# Notebook: a nanobody against a tail assembly chaperone

The target is a tail assembly chaperone from Nymbaxtervirinae; the sequence may be one domain of it.

Target sequence: MSDREFRAQLVHETTRLQPVALQIVDSVHSSGDDAGARFLDAVAEAEEVGGPMWRTSLLMVLAALVPQDRSIHSLIAWAQEDAA

Starting nanobody, numbered sequentially: QVQLQESGGGLVQAGGSLRLSCAASGQTFSIKSVGWFRQAPGKEREFVALIYSDVDLTYYADSVQGRFTISRDNAETTVYLQMNSLKPEDTAVYYCAAAPRYASVRPSHYDYWGQGTQVTVSS

In silico complex, binder last:
């Protein structure tokens, strides 16, 4: 696969994976009993729709969604939500 | 509680166009995702298109890409599906669906469903 073909395939896969990536973001911020199941379902969908490099493509989309102007403590504050 | 009502279905010849509407009522401020699905007799319900309320992104099934356009009227709680270059294979009952989260292409991702509108494309 040429560099041009690789880049074209990557653009194709990342475009197809945008809804899946948003679904993953939503599931990790959810507090419902089914959040883990929704996360795993989204990963399975990524394999189904993403193509031969879907793991790399999904990681790239998810990484691109991380705001560059916030601390890591601020970004993971959702994991510190009170279970009360 | 969200209620969805589809309209705009009908009979059209191949190559023609139709515009479907999905009117939402109730607690519509909670909706983040609206999708269109379709079901032909004897087949499973399949994804057609989706739009999000707070992210500028639309997404389409490969079979309709370039022919169908999903859009939204910001003055009303209505989502549209413009269907151009219709083919007999597009014949189905079309459903709109909504979710209070970012949803993707599976029917199980959506909480609220309309009753459907029939689209028939004759050759």

Every structure and every outcome below was computed with a model that scores interfaces; nothing was measured in a laboratory.

## The middle of CDR3

The first design carried a single swap in the binder's CDR3 loop, V105L. It performed on a par with the starting nanobody in silico, so the starting nanobody remained the current lead. V105 had only grazed the target's E45, and the model gave no reliable placement for L105. Both side chains are greasy and similar in size, which may be why so little changed.

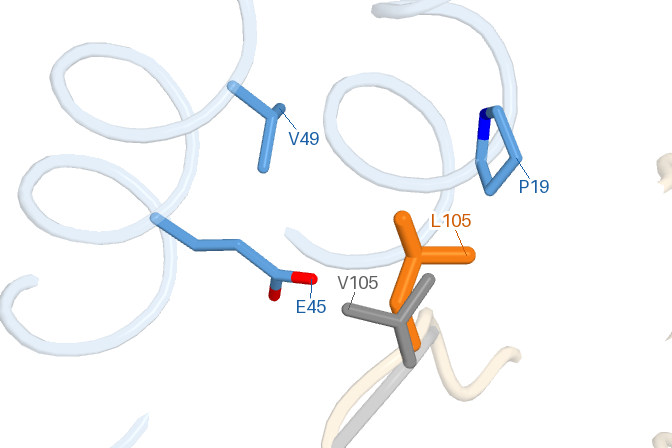
Close-up of V105L with the target's P19, E45 and V49 in blue, the old side chain in gray and the new one in orange. Each close-up shows one of several predicted models, with close polar atoms joined by dashes; the discussion ignores those that don't recur across predictions.

Two CDR3 swaps came together in the following design: Y102S and S104D. It underperformed the current lead in silico and was set aside. In the lead, the binder's Y102 lay against the target's L22 and D26, while S104 touched P19 and hydrogen-bonded to E45. The new contacts could not be modelled with confidence. One plausible cost is the negative charge of D104 close to the target's acidic E45, but the loss of the Y102 ring was not tested separately.

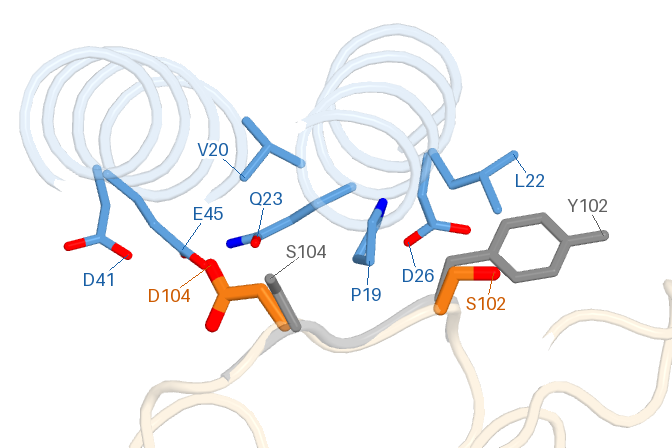
Close-up of Y102S and S104D laid onto the earlier design's pose, with the target's P19, V20, L22, Q23, D26, D41 and E45 drawn.

## CDR2 and the CDR3 arginines

Y52R in CDR2 was paired with R101K in CDR3. In silico, this design underperformed the current lead, which stayed in place. Y52 had rested its ring on the target's L22, and R101 had lain along R38 despite their like charges. Lysine kept that positive charge, whereas R52 put a charged chain where an aromatic one had met a greasy leucine. That exchange may have hurt, though the pair was never separated and its new contacts were uncertain.

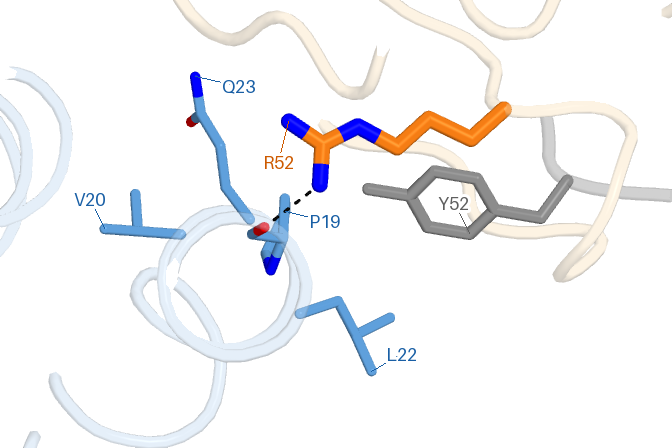
Close-up of Y52R with the target's P19, V20, L22 and Q23 drawn.

Another design joined R101G to R106F, both in CDR3. It too underperformed in silico, and the current lead was kept. The binder's R106 had formed salt bridges with the target's D41 and E48 and packed against E45. Phenylalanine has neither a charge nor a hydrogen-bonding group to offer those acids, a likely handicap. R101G also removed the side chain lying along R38, so the blame cannot be divided.

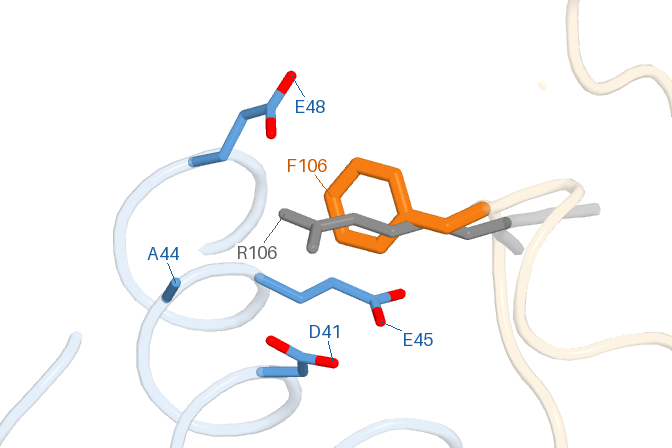
Close-up of R106F with the target's D41, A44, E45 and E48 drawn.

## Position 104 and its surroundings

S104F was tried alone. It outperformed the current lead in silico and became the new one. The small serine had touched P19 and hydrogen-bonded to E45. F104 gave up that hydrogen bond but packed across the target's P19, V20, Q23, E45 and V49. Nearby, Y52 and L57 also came to rest on P19, and the backbone of Y102 hydrogen-bonded to D26, while H109 lost its packing on Q23. The broad, greasy ring probably suited this patch better than serine did.

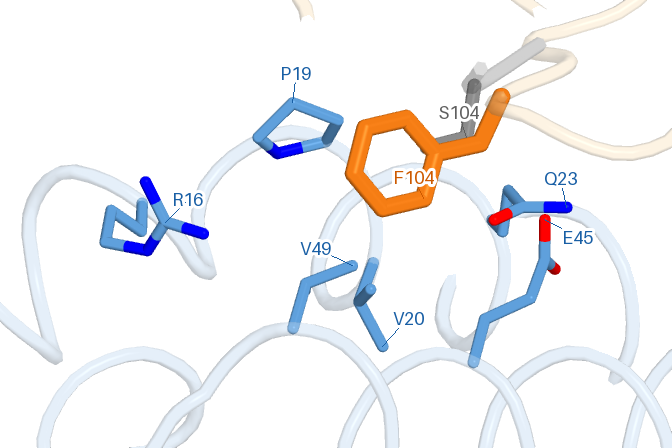
Close-up of S104F with the target's R16, P19, V20, Q23, E45 and V49 drawn.

With F104 in place, Y52F, R101W and A103D were introduced together. The design underperformed the current lead in silico by a wide margin and was dropped. Y52 had packed on the target's P19 and L22, R101 on R38, and A103 had only brushed Q23. No dependable contacts were modelled for the replacements. D103 added negative charge to a binder facing several target acids, one possible cost among three untested separately.

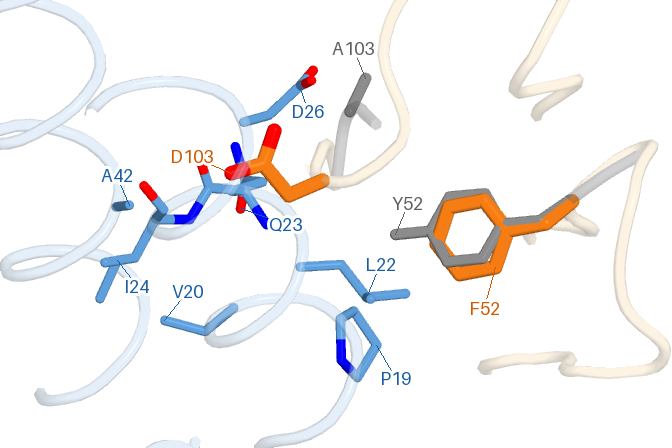
Close-up of Y52F and A103D laid onto the earlier design's pose, with the target's P19, V20, L22, Q23, I24, D26 and A42 drawn.

F104L then tested position 104 by itself. In silico, it underperformed the current lead, so F104 stayed. Leucine is greasy too, but it is smaller and has no aromatic ring. Its own contacts were unclear; the likely loss is some of the broad surface that F104 had laid over P19, V20, Q23, E45 and V49.

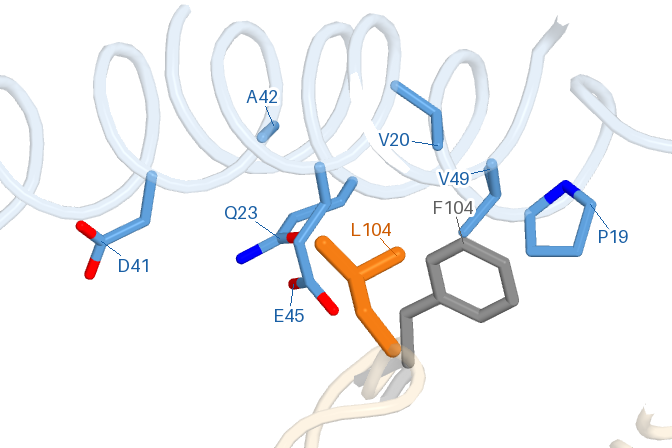
Close-up of F104L with the target's P19, V20, Q23, D41, A42, E45 and V49 drawn.

## From CDR1 to the acidic side of the target

K32R in CDR1 was combined with L57F in CDR2. The result underperformed the current lead in silico by a large margin and went no further. K32 had barely reached the target's D26, and arginine kept its positive charge. L57 had packed on Q18 and P19. The bulkier F57 may have fitted poorly there, but neither swap was tried alone and the model was unsure of the new arrangement.

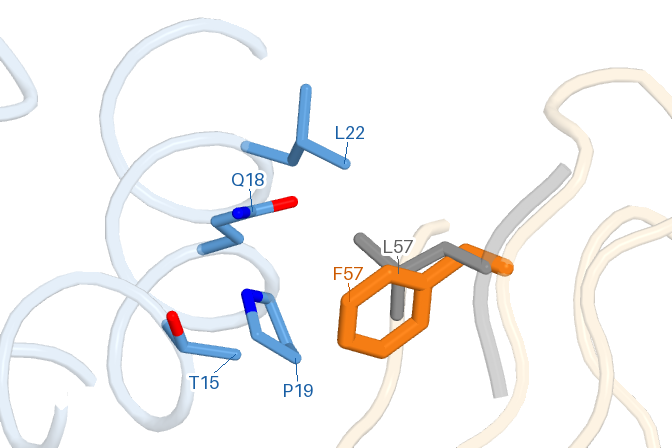
Close-up of L57F with the target's T15, Q18, P19 and L22 drawn.

Y52S, F104Y and R106Y formed the next combination. It underperformed in silico, again by a large margin, and the current lead held. Y52S removed a ring from the target's P19 and L22, F104Y added a polar hydroxyl to a side chain packed largely on greasy residues, and R106Y gave up salt bridges with D41 and E48. Any of these could have contributed; the uncertain pose did not show which.

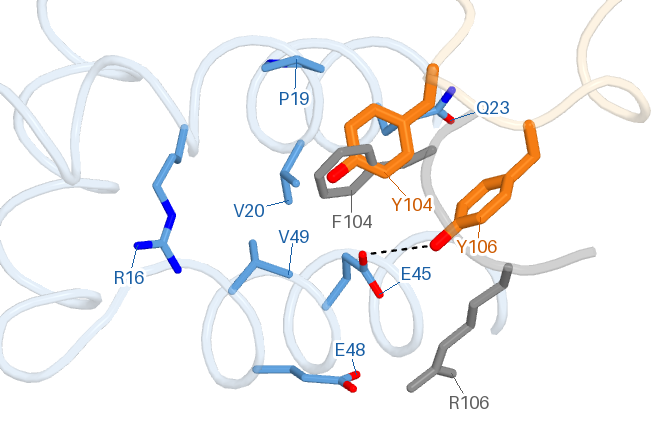
Close-up of F104Y and R106Y with the target's R16, P19, V20, Q23, E45, E48 and V49 drawn.

R106Y was also made on its own. This design outperformed the current lead in silico and replaced it. The salt bridges to D41 and E48 were gone, but Y106 packed on D41, E45 and E48, kept the backbone hydrogen bond to E45 and gained a hydrogen bond to E48. Tyrosine's ring and polar hydroxyl together may explain how it made up for the lost charge.

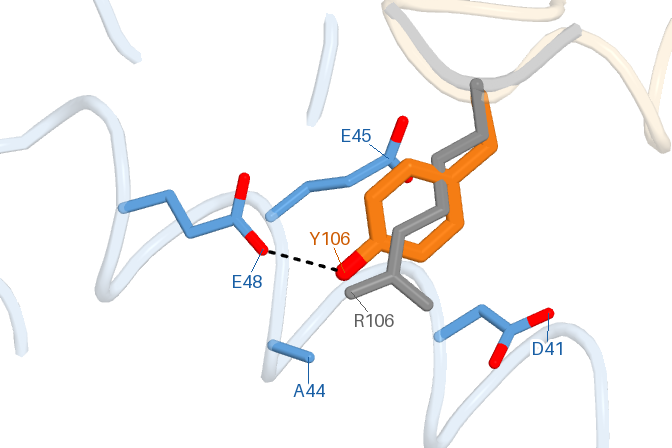
Close-up of R106Y with the target's D41, A44, E45 and E48 drawn.

## The R16 corner and the CDR3 core

Y59K in CDR2 was joined by R101Q in CDR3. The design underperformed the current lead in silico by a wide margin and was discarded. Y59 had packed on the target's R16 and P19 and hydrogen-bonded to R16. Lysine lacks the ring and brings positive charge towards an arginine, a likely penalty. R101Q also removed a charge beside R38, and no trustworthy contacts were predicted for either newcomer.

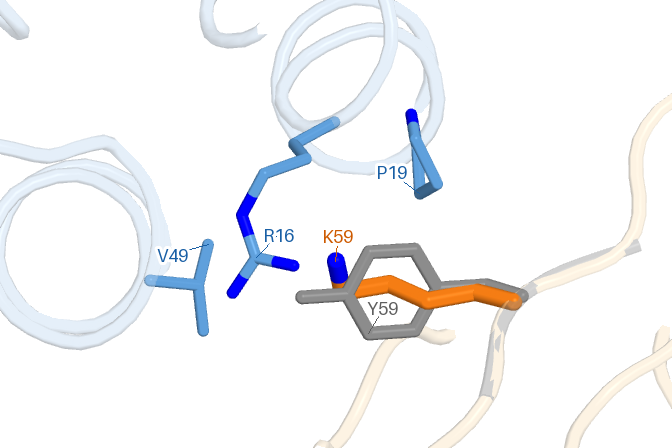
Close-up of Y59K laid onto the earlier design's pose, with the target's R16, P19 and V49 drawn.

Three neighbouring CDR3 swaps followed: A103S, V105L and Y106R, the last restoring the original arginine. Together they outperformed the current lead in silico and were carried forward. S103 still only skimmed Q23, and L105 kept V105's packing and backbone hydrogen bond at E45. R106 exchanged the tyrosine's contacts with D41 and E48 for a salt bridge with E48, still packing on E45 and keeping its backbone hydrogen bond there. L50 in CDR2 gained packing on P19. These mixed changes do not show which swap helped.

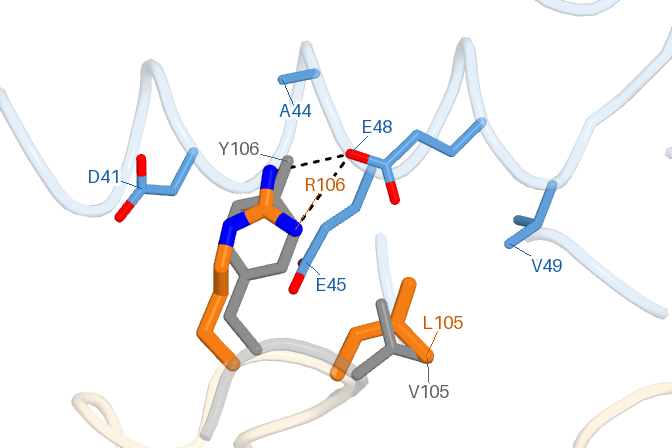
Close-up of V105L and Y106R with the target's D41, A44, E45, E48 and V49 drawn.

Y52G, L57S and Y59D altered CDR2 in one step. In silico, the design fell far short of the current lead, which was retained. Two aromatic rings and a leucine had covered the target's Q18, P19 and L22 and reached R16. The replacements were small or polar, so lost packing is the likeliest cause. D59 could in principle attract R16, but any such gain did not rescue the combination.

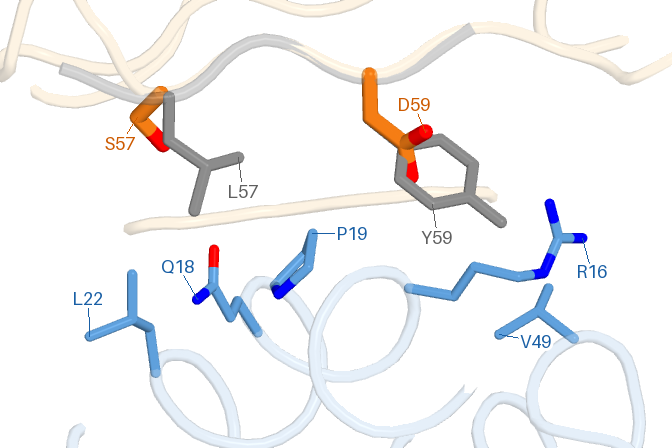
Close-up of L57S and Y59D laid onto the earlier design's pose, with the target's R16, Q18, P19, L22 and V49 drawn.

## The proline patch and the far end of CDR3

F104S returned position 104 to its original serine, with the other accepted swaps still present. It underperformed the current lead in silico by a large margin, and F104 was kept. The phenylalanine had been packing on P19, V20, E45 and V49. Serine is too small and polar to replace that greasy cover, the probable reason for the drop, although its own contacts were not settled.

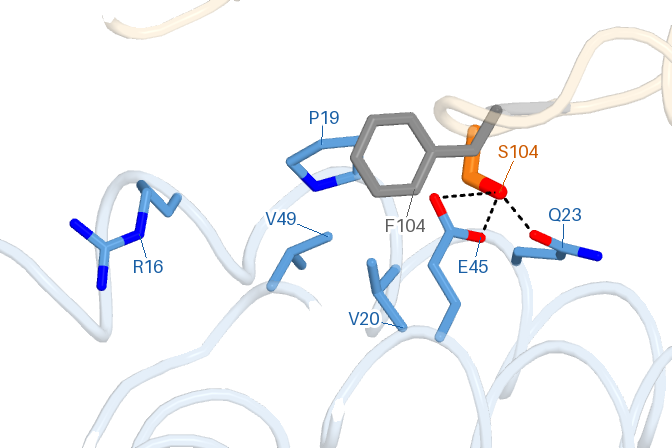
Close-up of F104S with the target's R16, P19, V20, Q23, E45 and V49 drawn.

L57Q and Y59R were placed together in CDR2. They underperformed the current lead in silico by a wide margin and were rejected. Q57 put a polar chain where leucine had packed on Q18 and P19, while R59 replaced a ring with positive charge near the target's R16. Both changes look unfavorable, but their shares remain unknown and the new pose was doubtful.

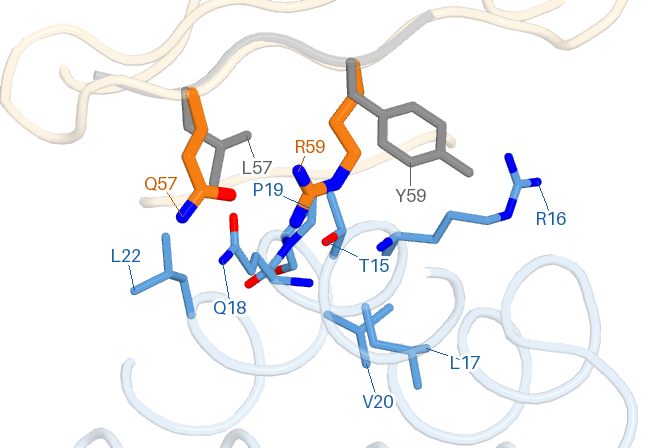
Close-up of L57Q and Y59R laid onto the earlier design's pose, with the target's T15, R16, L17, Q18, P19, V20 and L22 drawn.

Y102H and H109Q were then combined in CDR3. The pair outperformed the current lead in silico and was adopted. H102 kept the packing on L22 and D26 and the backbone hydrogen bond to D26, and its side chain added another hydrogen bond to D26. Q109 left Q23 and D41 for a hydrogen bond to E45. Meanwhile L50 lost its packing on P19 and R106 its backbone bond to E45. The added bond at D26 may have helped, but the contacts do not settle the matter.

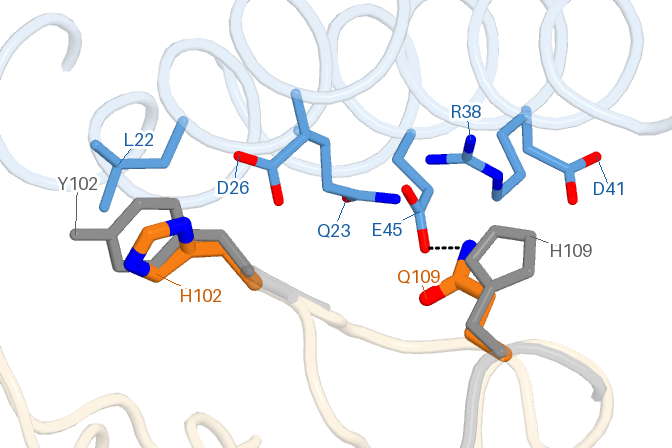
Close-up of Y102H and H109Q with the target's L22, Q23, D26, R38, D41 and E45 drawn.

That design finished as the overall best, far ahead of the starting nanobody in silico, with a moderately confident predicted interface. It carries Y102H, A103S, S104F, V105L and H109Q, with R106 back as in the start.

Final nanobody: QVQLQESGGGLVQAGGSLRLSCAASGQTFSIKSVGWFRQAPGKEREFVALIYSDVDLTYYADSVQGRFTISRDNAETTVYLQMNSLKPEDTAVYYCAAAPRHSFLRPSQYDYWGQGTQVTVSS

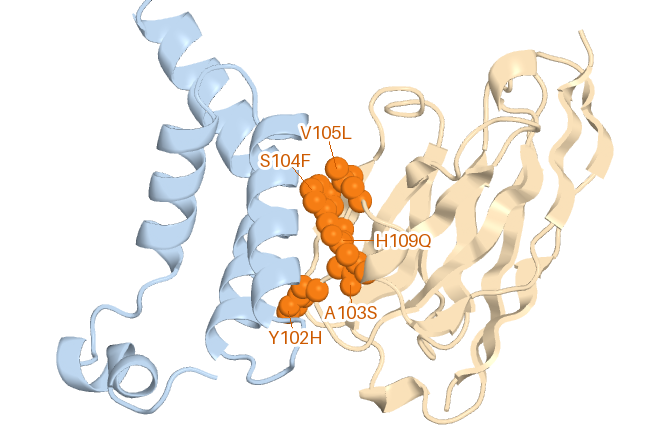
The whole final complex, with the target in pale blue, the binder in pale orange and side chains that differ from the start as orange spheres.

## What this target wants from a binder

The predictions favor a large aromatic, greasy side chain at binder position 104, over the target's P19, V20, E45 and V49. This is the clearest lesson: phenylalanine beat serine in both directions, and leucine alone fell short. Tyrosine and aspartate there appeared only in losing combinations.

In CDR2, they favor keeping Y52 on P19 and L22, L57 on Q18 and P19, and Y59 on R16 and P19. Every departure tried at these positions lost, but always alongside other swaps, so the importance of each residue is likely rather than proven.

Facing D41, E45 and E48, position 106 favors a side chain that can answer acids. Arginine does so by charge, and tyrosine by packing and a hydrogen bond; phenylalanine lost in a pair. At 102, an aromatic ring that can also hydrogen-bond to D26 looks suitable, and histidine there was accepted together with Q109, which reaches E45. Leucine at 105 appears tolerated.

R101 is best left alone for now: despite its like charge near R38, every design that replaced it lost, though never in isolation. The predictions also advise against adding negative charge near the target's acids, and against small or polar replacements where the binder covers P19 and L22.